Researcher: The target is a DUF4296 domain-containing protein from a Saprospiraceae bacterium, possibly just one domain of it, and the binder is an 86-residue minibinder.

Target sequence: MKLLPVFILIALSLWQPGCSEPPPNPCVESLRQRDSILLARADSLLRLRDTLPGETYLSNLEQMRAEEQRLFLDVQECDFGKDLASYNYWYRGRLKFPGKLRQELYRLKPEMEER

Starting binder: NEEEKMLAALKKLRKKLEAPIDAFPSPDAEEIKLVKKIVVVKYAIDEAILEMQINELPLEEAIALYKKGEKLAEEAEEVLEEAAKQ

In silico complex, binder last:
């Protein structure tokens, strides 16, 4: 008798309205979590521009830019399927526009060349 | 010189690639594939522009990237022209 209630609950879970979206590939959630952490670290580093020694600041920017590039390579390997929200976030947002890290590096590179 | 000419060409191509990215508000699967390619190449062009300003990118790599971007711009124009017939 108790097996029938468990089967009914499982069946009802499969018919929830939220199931209209295909389940995301595991990489989708992982990539967004990595991006959130990277963005928070980037914001923290940028706030230290006038506090850190210039060489340390640039070194940390270069390291985070390398991490961002690796993240973007992994985005290209992730199959979003028909997940338009993830497509828009990455391909019409994060990859399309210069991020804070690239903008800061563009600002600094000419200054570092002038001595 | 050749590097300055290529840098200017990459900047012009980057600007040309921006329009197709937003040309498909409700993209089908093939249009999504095209936009992904364009965005990846546009991102690579942005990186190449930075690397060339500090003399870290070989000119041969910049030329190859430019040719790839031009091909994608032509593909995007063809897709947009076909869509306009509907």
């Amino acid at each position: 008798m108790k097996l029938l209630p468990v089967f009914i609950l499982i069946a009802l879970s499969l018919w929830q309205p939220g199931c209209s979206e295909p389940p995301p590939n595991p990489c989708v959630e992982s990539l967004r979590q990595r991006d959130s952490i990277l963005l928070a670290r980037a914001d923290s580093l940028l706030r230290l521009r006038d506090t850190l020694p210039g060489e340390t600041y640039l070194s940390n920017l270069e390291q985070m830019r390398a991490e961002e590039q690796r993240l973007f390579l992994d985005v290209q390997e992730c199959d979003f399927g028909k997940d338009l929200a993830s497509y828009n976030y990455w391909y019409r947002g994060r990859l399309k526009f210069p991020g804070k890290l690239r903008q800061e590096l563009y600002r600094l590179k000419p200054e570092m060349e002038e001595r | 010189n050749e590097e300055e000419k290529m840098l200017a060409a990459l900047k012009k191509l980057r600007k040309k690639l921006e329009a197709p990215i937003d040309a498909f508000p409700s993209p089908d699967a093939e249009e999504i594939k095209l936009v992904k390619k364009i965005v990846v190449v546009k991102y690579a062009i942005d990186e190449a522009i930075l690397e060339m300003q500090i003399n870290e990118l070989p000119l041969e790599e910049a030329i190859a990237l430019y040719k790839k971007g031009e091909k994608l711009a032509e593909e995007a124009e063809e897709v947009l022209e076909e869509a306009a017939k509907q």

What is the site like?

Modeller: It is mostly helical. The target offers aromatic and aliphatic side chains, including F72, Y87, Y91, L95 and Y106, among the positive charges of R65, R92, K96 and R102. The binder meets them mainly with its second helix, plus part of its first helix and the loop between. All structures and binding effects here are computed, not measured.

Researcher: What does Y to R at position 43, in the binder's second helix, do?

Modeller: It is predicted to be harmless, ranking about level with the start, which remains our reference, the best design so far. Y43 packs against the target's F72 and R102. Arginine keeps the F72 contact and adds packing and a backbone hydrogen bond at target L95, but puts a positive charge near R102. These effects may cancel.

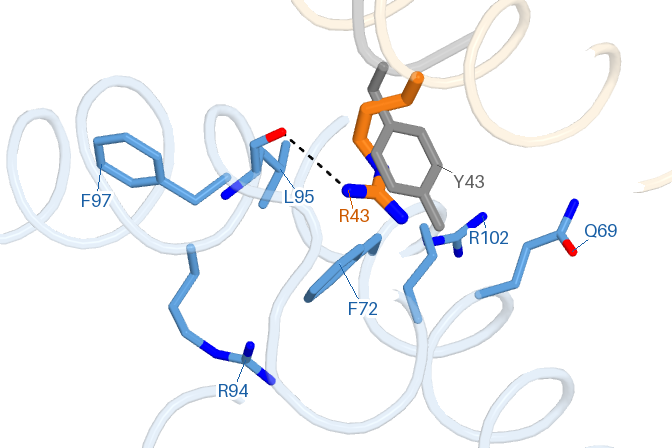
Y to R at position 43 near target F72, L95 and R102, with the old side chain gray, the new one orange and target residues blue. Each close-up shows one of several predicted models, with close polar atoms joined by dashes; the description keeps to bonds found in a majority of the models.

Researcher: And D to H at position 46, a turn further along?

Modeller: That variant underperforms in silico. D46 makes a backbone hydrogen bond with the target's Y106, whereas histidine rests against Y106 and P98. With target R102 nearby, a small acid may fit better than a ring.

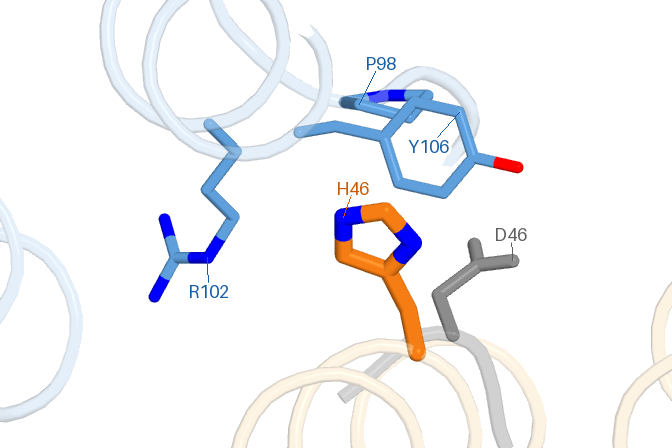
D to H at position 46, with target P98, R102 and Y106.

Researcher: What about E to F next door, at position 47?

Modeller: It is predicted to be harmful. E47 forms salt bridges with the target's R65 and R102 and a hydrogen bond with its Q69. Phenylalanine only lies against the arginines, so I infer that this polar patch prefers a partner that can hydrogen-bond.

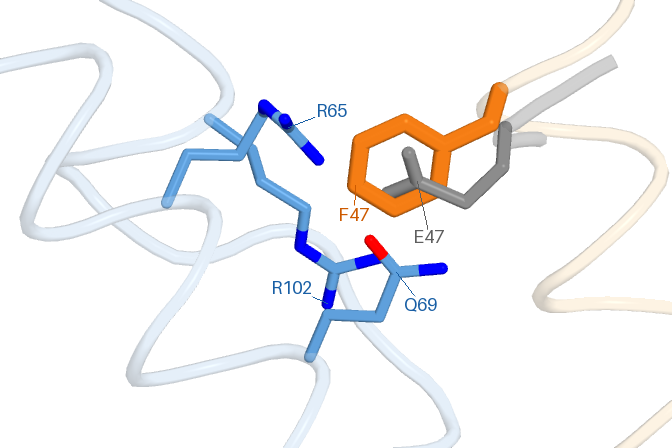
E to F at position 47, with target R65, Q69 and R102.

Researcher: Take A to E at position 29 with V to A at position 39, both in the second helix.

Modeller: The pair outperforms the start in silico and becomes the reference. Position 29 has no steady target contact either way. V39 packs on the target's Y91 and L95, and the smaller alanine keeps only Y91. Binder I21 also gains a backbone hydrogen bond to target R92. Less bulk might let the helix settle, but neither mutation can be credited alone.

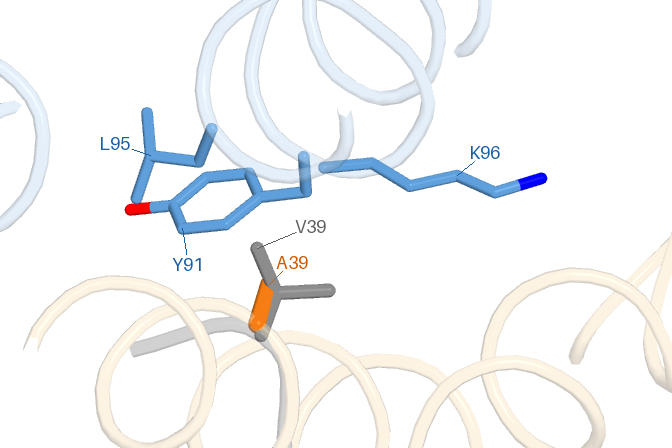
V to A at position 39, with target Y91, L95 and K96.

Researcher: How does P to E at position 25, in the loop, fare?

Modeller: It underperforms the new reference in silico. Proline just grazes the target's R92, and glutamate grazes R92 and L84 without forming a salt bridge. Farther off, binder E47 loses its hydrogen bond to target Q69. Proline restricts the backbone, so its value may lie in shaping the loop.

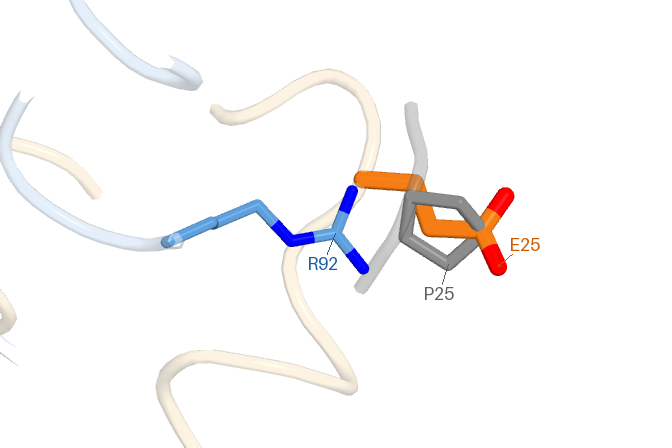
P to E at position 25, with target R92.

Researcher: Back in the second helix, what about V to S at position 40?

Modeller: This is predicted to be very harmful. Valine packs against the target's Q76, which serine hardly reaches. The binder shifts, and its I21 loses contact with target K96. Valine's branched, nonpolar bulk probably helps seat the helix.

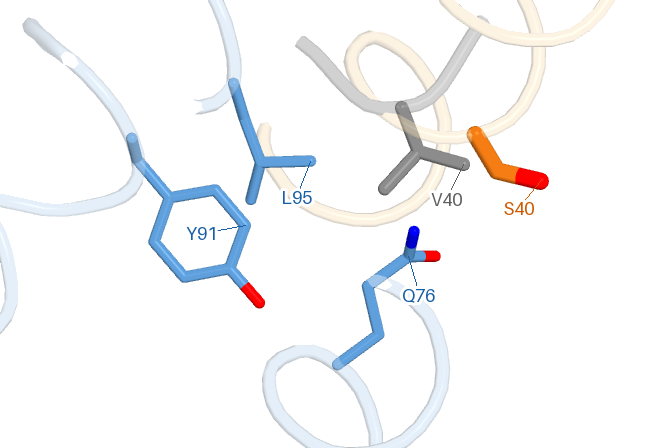
V to S at position 40, with target Q76, Y91 and L95.

Researcher: Suppose P to E at position 25 comes with N to P at position 55, in the loop after the second helix.

Modeller: The variant underperforms badly in silico. E25 again only brushes the target, and neither residue at 55 touches it steadily. Yet the pose moves, binder I21 and I32 lose their packing on target K96 and Y87, and binder E47 loses its salt bridge to R102. As the mutation at 25 costs less alone, the new proline may add backbone strain.

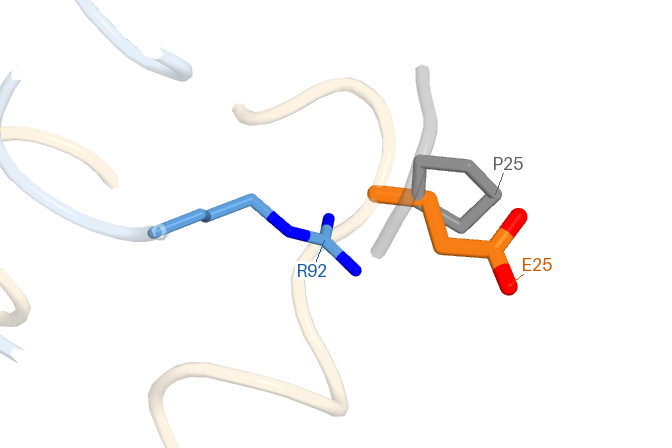
P to E at position 25 in the double variant, with target R92.

Researcher: What happens with I to D at position 21, in the first helix?

Modeller: The predicted harm is large. Isoleucine packs on the target's R92 and K96. Aspartate keeps the backbone hydrogen bond to R92 and the K96 contact, even adding a salt bridge there, but loses the R92 packing. Arginine and lysine have long carbon stems, and covering them seems to matter more here than pairing charges.

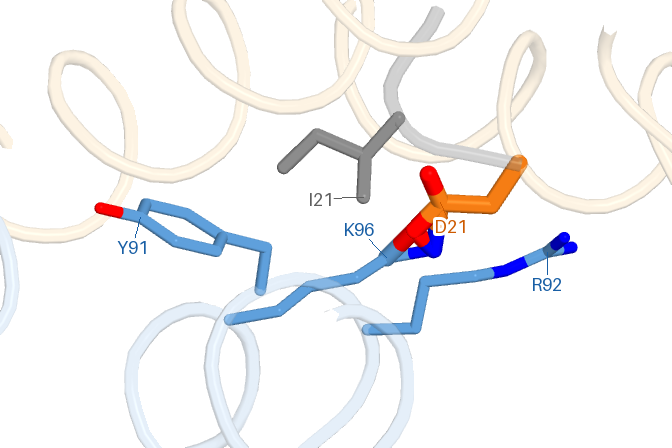
I to D at position 21, with target Y91, R92 and K96.

Researcher: And F to W at position 24, in the loop?

Modeller: It is predicted to be harmful. F24 lightly touches the target's Y87 and R92. W24 makes a backbone hydrogen bond to R92, but the pose shifts, binder E47 loses its bond to target Q69, and binder E56 comes near the like-charged target E113. The larger ring may be hard to accommodate.

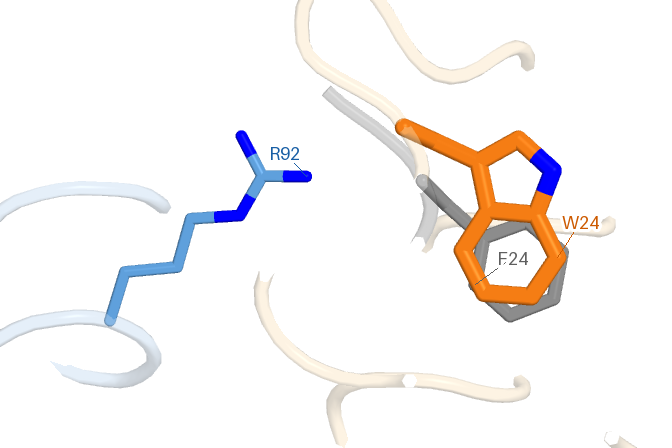
F to W at position 24, with target R92.

Researcher: How about P to E at position 25 with E to D at position 47?

Modeller: Together they underperform in silico. E25 still makes only glancing contact. The shorter D47 keeps the salt bridges to the target's R65 and R102 and packs on R102, but lacks the hydrogen bond to Q69. The mutation at 25 is unfavorable by itself, so aspartate may not be to blame.

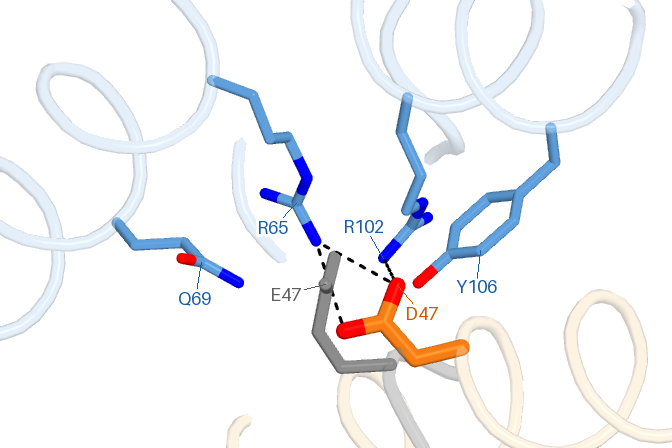
E to D at position 47, with target R65, Q69, R102 and Y106.

Researcher: What of Y to T at position 43 with D to E at position 46?

Modeller: That combination is predicted to be severely harmful. In the reference, Y43 packs on the target's Q69 and F72, while D46 packs on R102 and forms a salt bridge with it. The variant has no reliable placement, so I cannot describe new contacts. Threonine may be too short to span what tyrosine or arginine can, but the two effects cannot be separated.

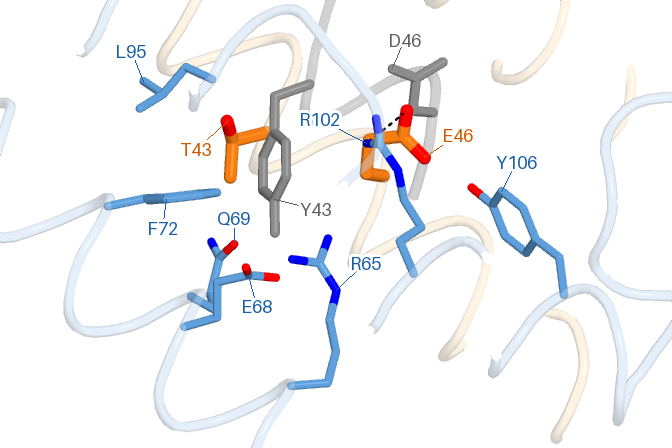
Y to T at position 43 and D to E at position 46, with target Q69, F72, R102 and Y106.

Researcher: And F to L at position 24 with E to Q at position 47?

Modeller: This variant underperforms in silico. L24 replaces phenylalanine's light contacts with a backbone hydrogen bond to the target's R92. Q47 gives up the salt bridges and the Q69 bond, instead packing on target R65 and hydrogen-bonding to it. Binder R14 and D46 gain hydrogen bonds to target Y106. Either mutation could be responsible for the decline.

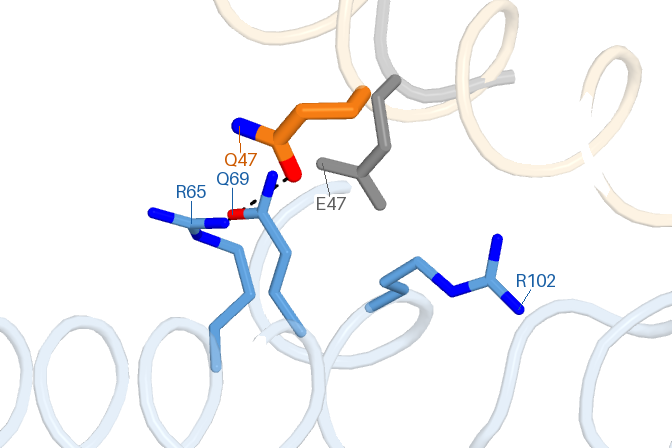
E to Q at position 47, with target R65, Q69 and R102.

Researcher: What comes of K to D at position 42 with D to W at position 46?

Modeller: They are predicted to be strongly harmful. K42 donates a hydrogen bond to the backbone of target K96, which the short, acidic aspartate cannot replace. W46 lies against the target's P98 and Y106, with a backbone bond to Y106, but forfeits the R102 salt bridge. Both losses plausibly contribute.

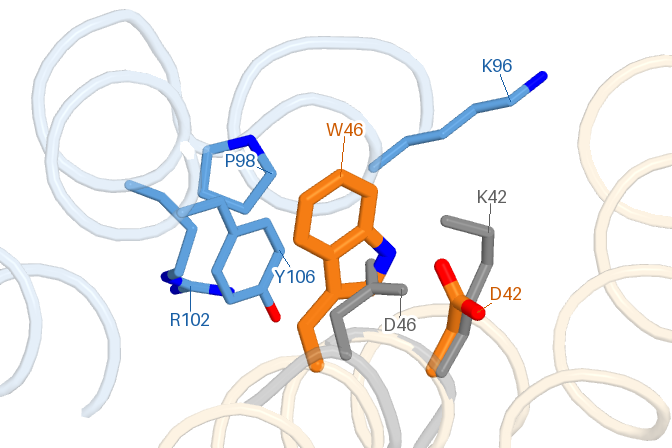
K to D at position 42 and D to W at position 46, with target K96, P98, R102 and Y106.

Researcher: What about E to N at position 47?

Modeller: It is predicted to be helpful, and this variant becomes the reference. Asparagine trades glutamate's salt bridges and Q69 bond for a hydrogen bond to the target's R65. Binder Y43 now bonds to the backbone of target Q69, and binder R14 and D46 to target Y106. A short, neutral polar group may let its neighbors settle. The glutamine variant also has those Y106 bonds, though, so they cannot be the whole explanation.

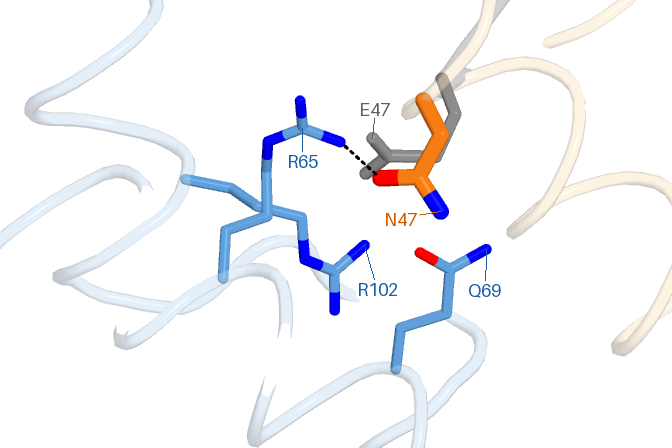
E to N at position 47, with target R65, Q69 and R102.

Researcher: Now take E to K at position 51, late in the second helix, with N to P at position 55.

Modeller: The pair underperforms the new reference by a wide margin in silico. E51 has a salt bridge with the target's R65. In a shifted pose, K51 instead packs on target Y106 and bonds to the backbone of M112, while binder I21 loses its packing on R92 and K96. Position 55 still has no steady contact. Charge reversal beside R65 is a plausible cause, but so is the proline.

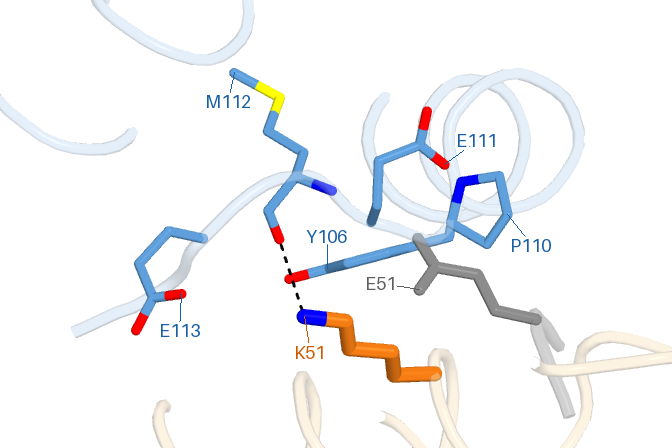
E to K at position 51, with the old binder laid onto the new pose near target Y106, M112 and E113.

Researcher: How does P to E at position 25 do alone on this reference?

Modeller: Here it is predicted to be very harmful. Glutamate again only skims the target's L84 and R92. Binder K36 loses its packing on target Y87, and binder Y43 its bond to the Q69 backbone. That fits a role in loop shape, although the contacts do not explain the size of the drop.

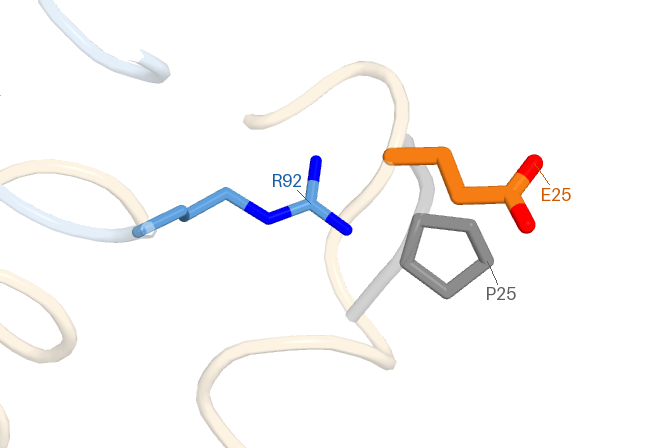
P to E at position 25 in the N47 design, with target R92.

Researcher: And V to S at position 40 with N to D at position 47?

Modeller: They underperform heavily in silico. S40 swaps valine's packing on the target's Q76 for a hydrogen bond. D47 turns the R65 hydrogen bond into a salt bridge and also bonds to target Q69. Still, the pose shifts, and binder R14, I21 and K36 lose contacts with target Y106, K96 and Y87, respectively. Serine alone is very costly on the earlier reference, so it could account for this.

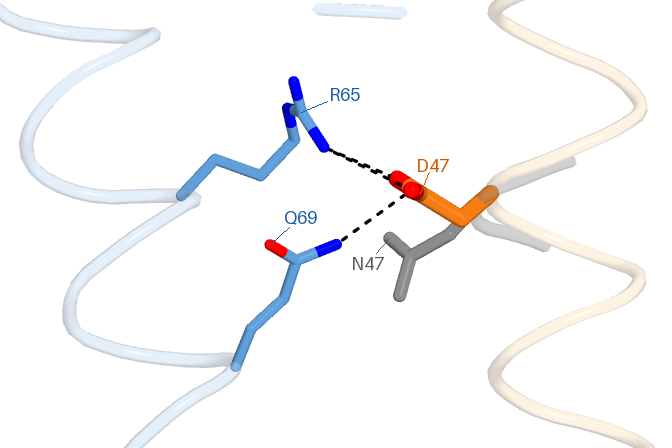
N to D at position 47, with target R65 and Q69.

Researcher: Which design is best overall?

Modeller: The one combining A to E at position 29, V to A at position 39 and E to N at position 47. It greatly outperforms the start in silico, and its interface is predicted with confidence.

Final binder: NEEEKMLAALKKLRKKLEAPIDAFPSPDEEEIKLVKKIAVVKYAIDNAILEMQINELPLEEAIALYKKGEKLAEEAEEVLEEAAKQ

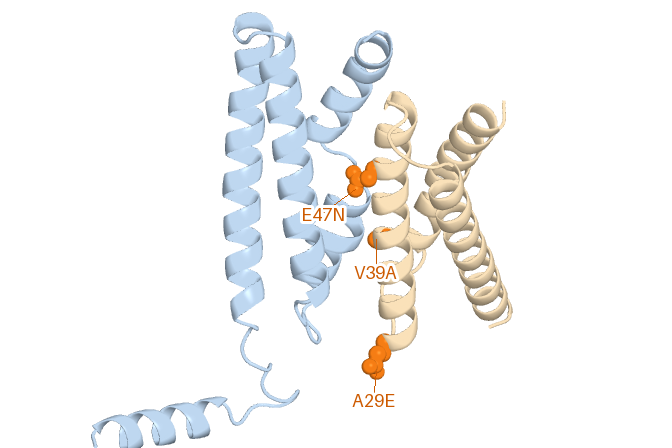
The final complex, with the target pale blue, the binder pale orange and the side chains that differ from the start as orange spheres.

Researcher: So what does this target want from a binder?

Modeller: The predictions favor nonpolar packing at binder I21, against target R92 and K96, and at binder V40, against Q76. Binder P27, I32, V35 and K36 cover target Y87, and alanine suffices at 39, where the final model has it touching Y91 and L95. Position 43 seems to need a long side chain, tyrosine or arginine, reaching target F72.

On the polar side, they favor a small acid at 46 for target R102 and a short, neutral amide at 47 for R65. Binder K42, bonded to the K96 backbone, and E51, paired with R65, look worth keeping, though both change only in double variants.

They also favor leaving F24 and P25 in the loop, and avoiding rings at 46 or 47, small polar residues at 21 or 40, and probably proline at 55. An added salt bridge is no guarantee of better predicted binding, especially when it costs packing.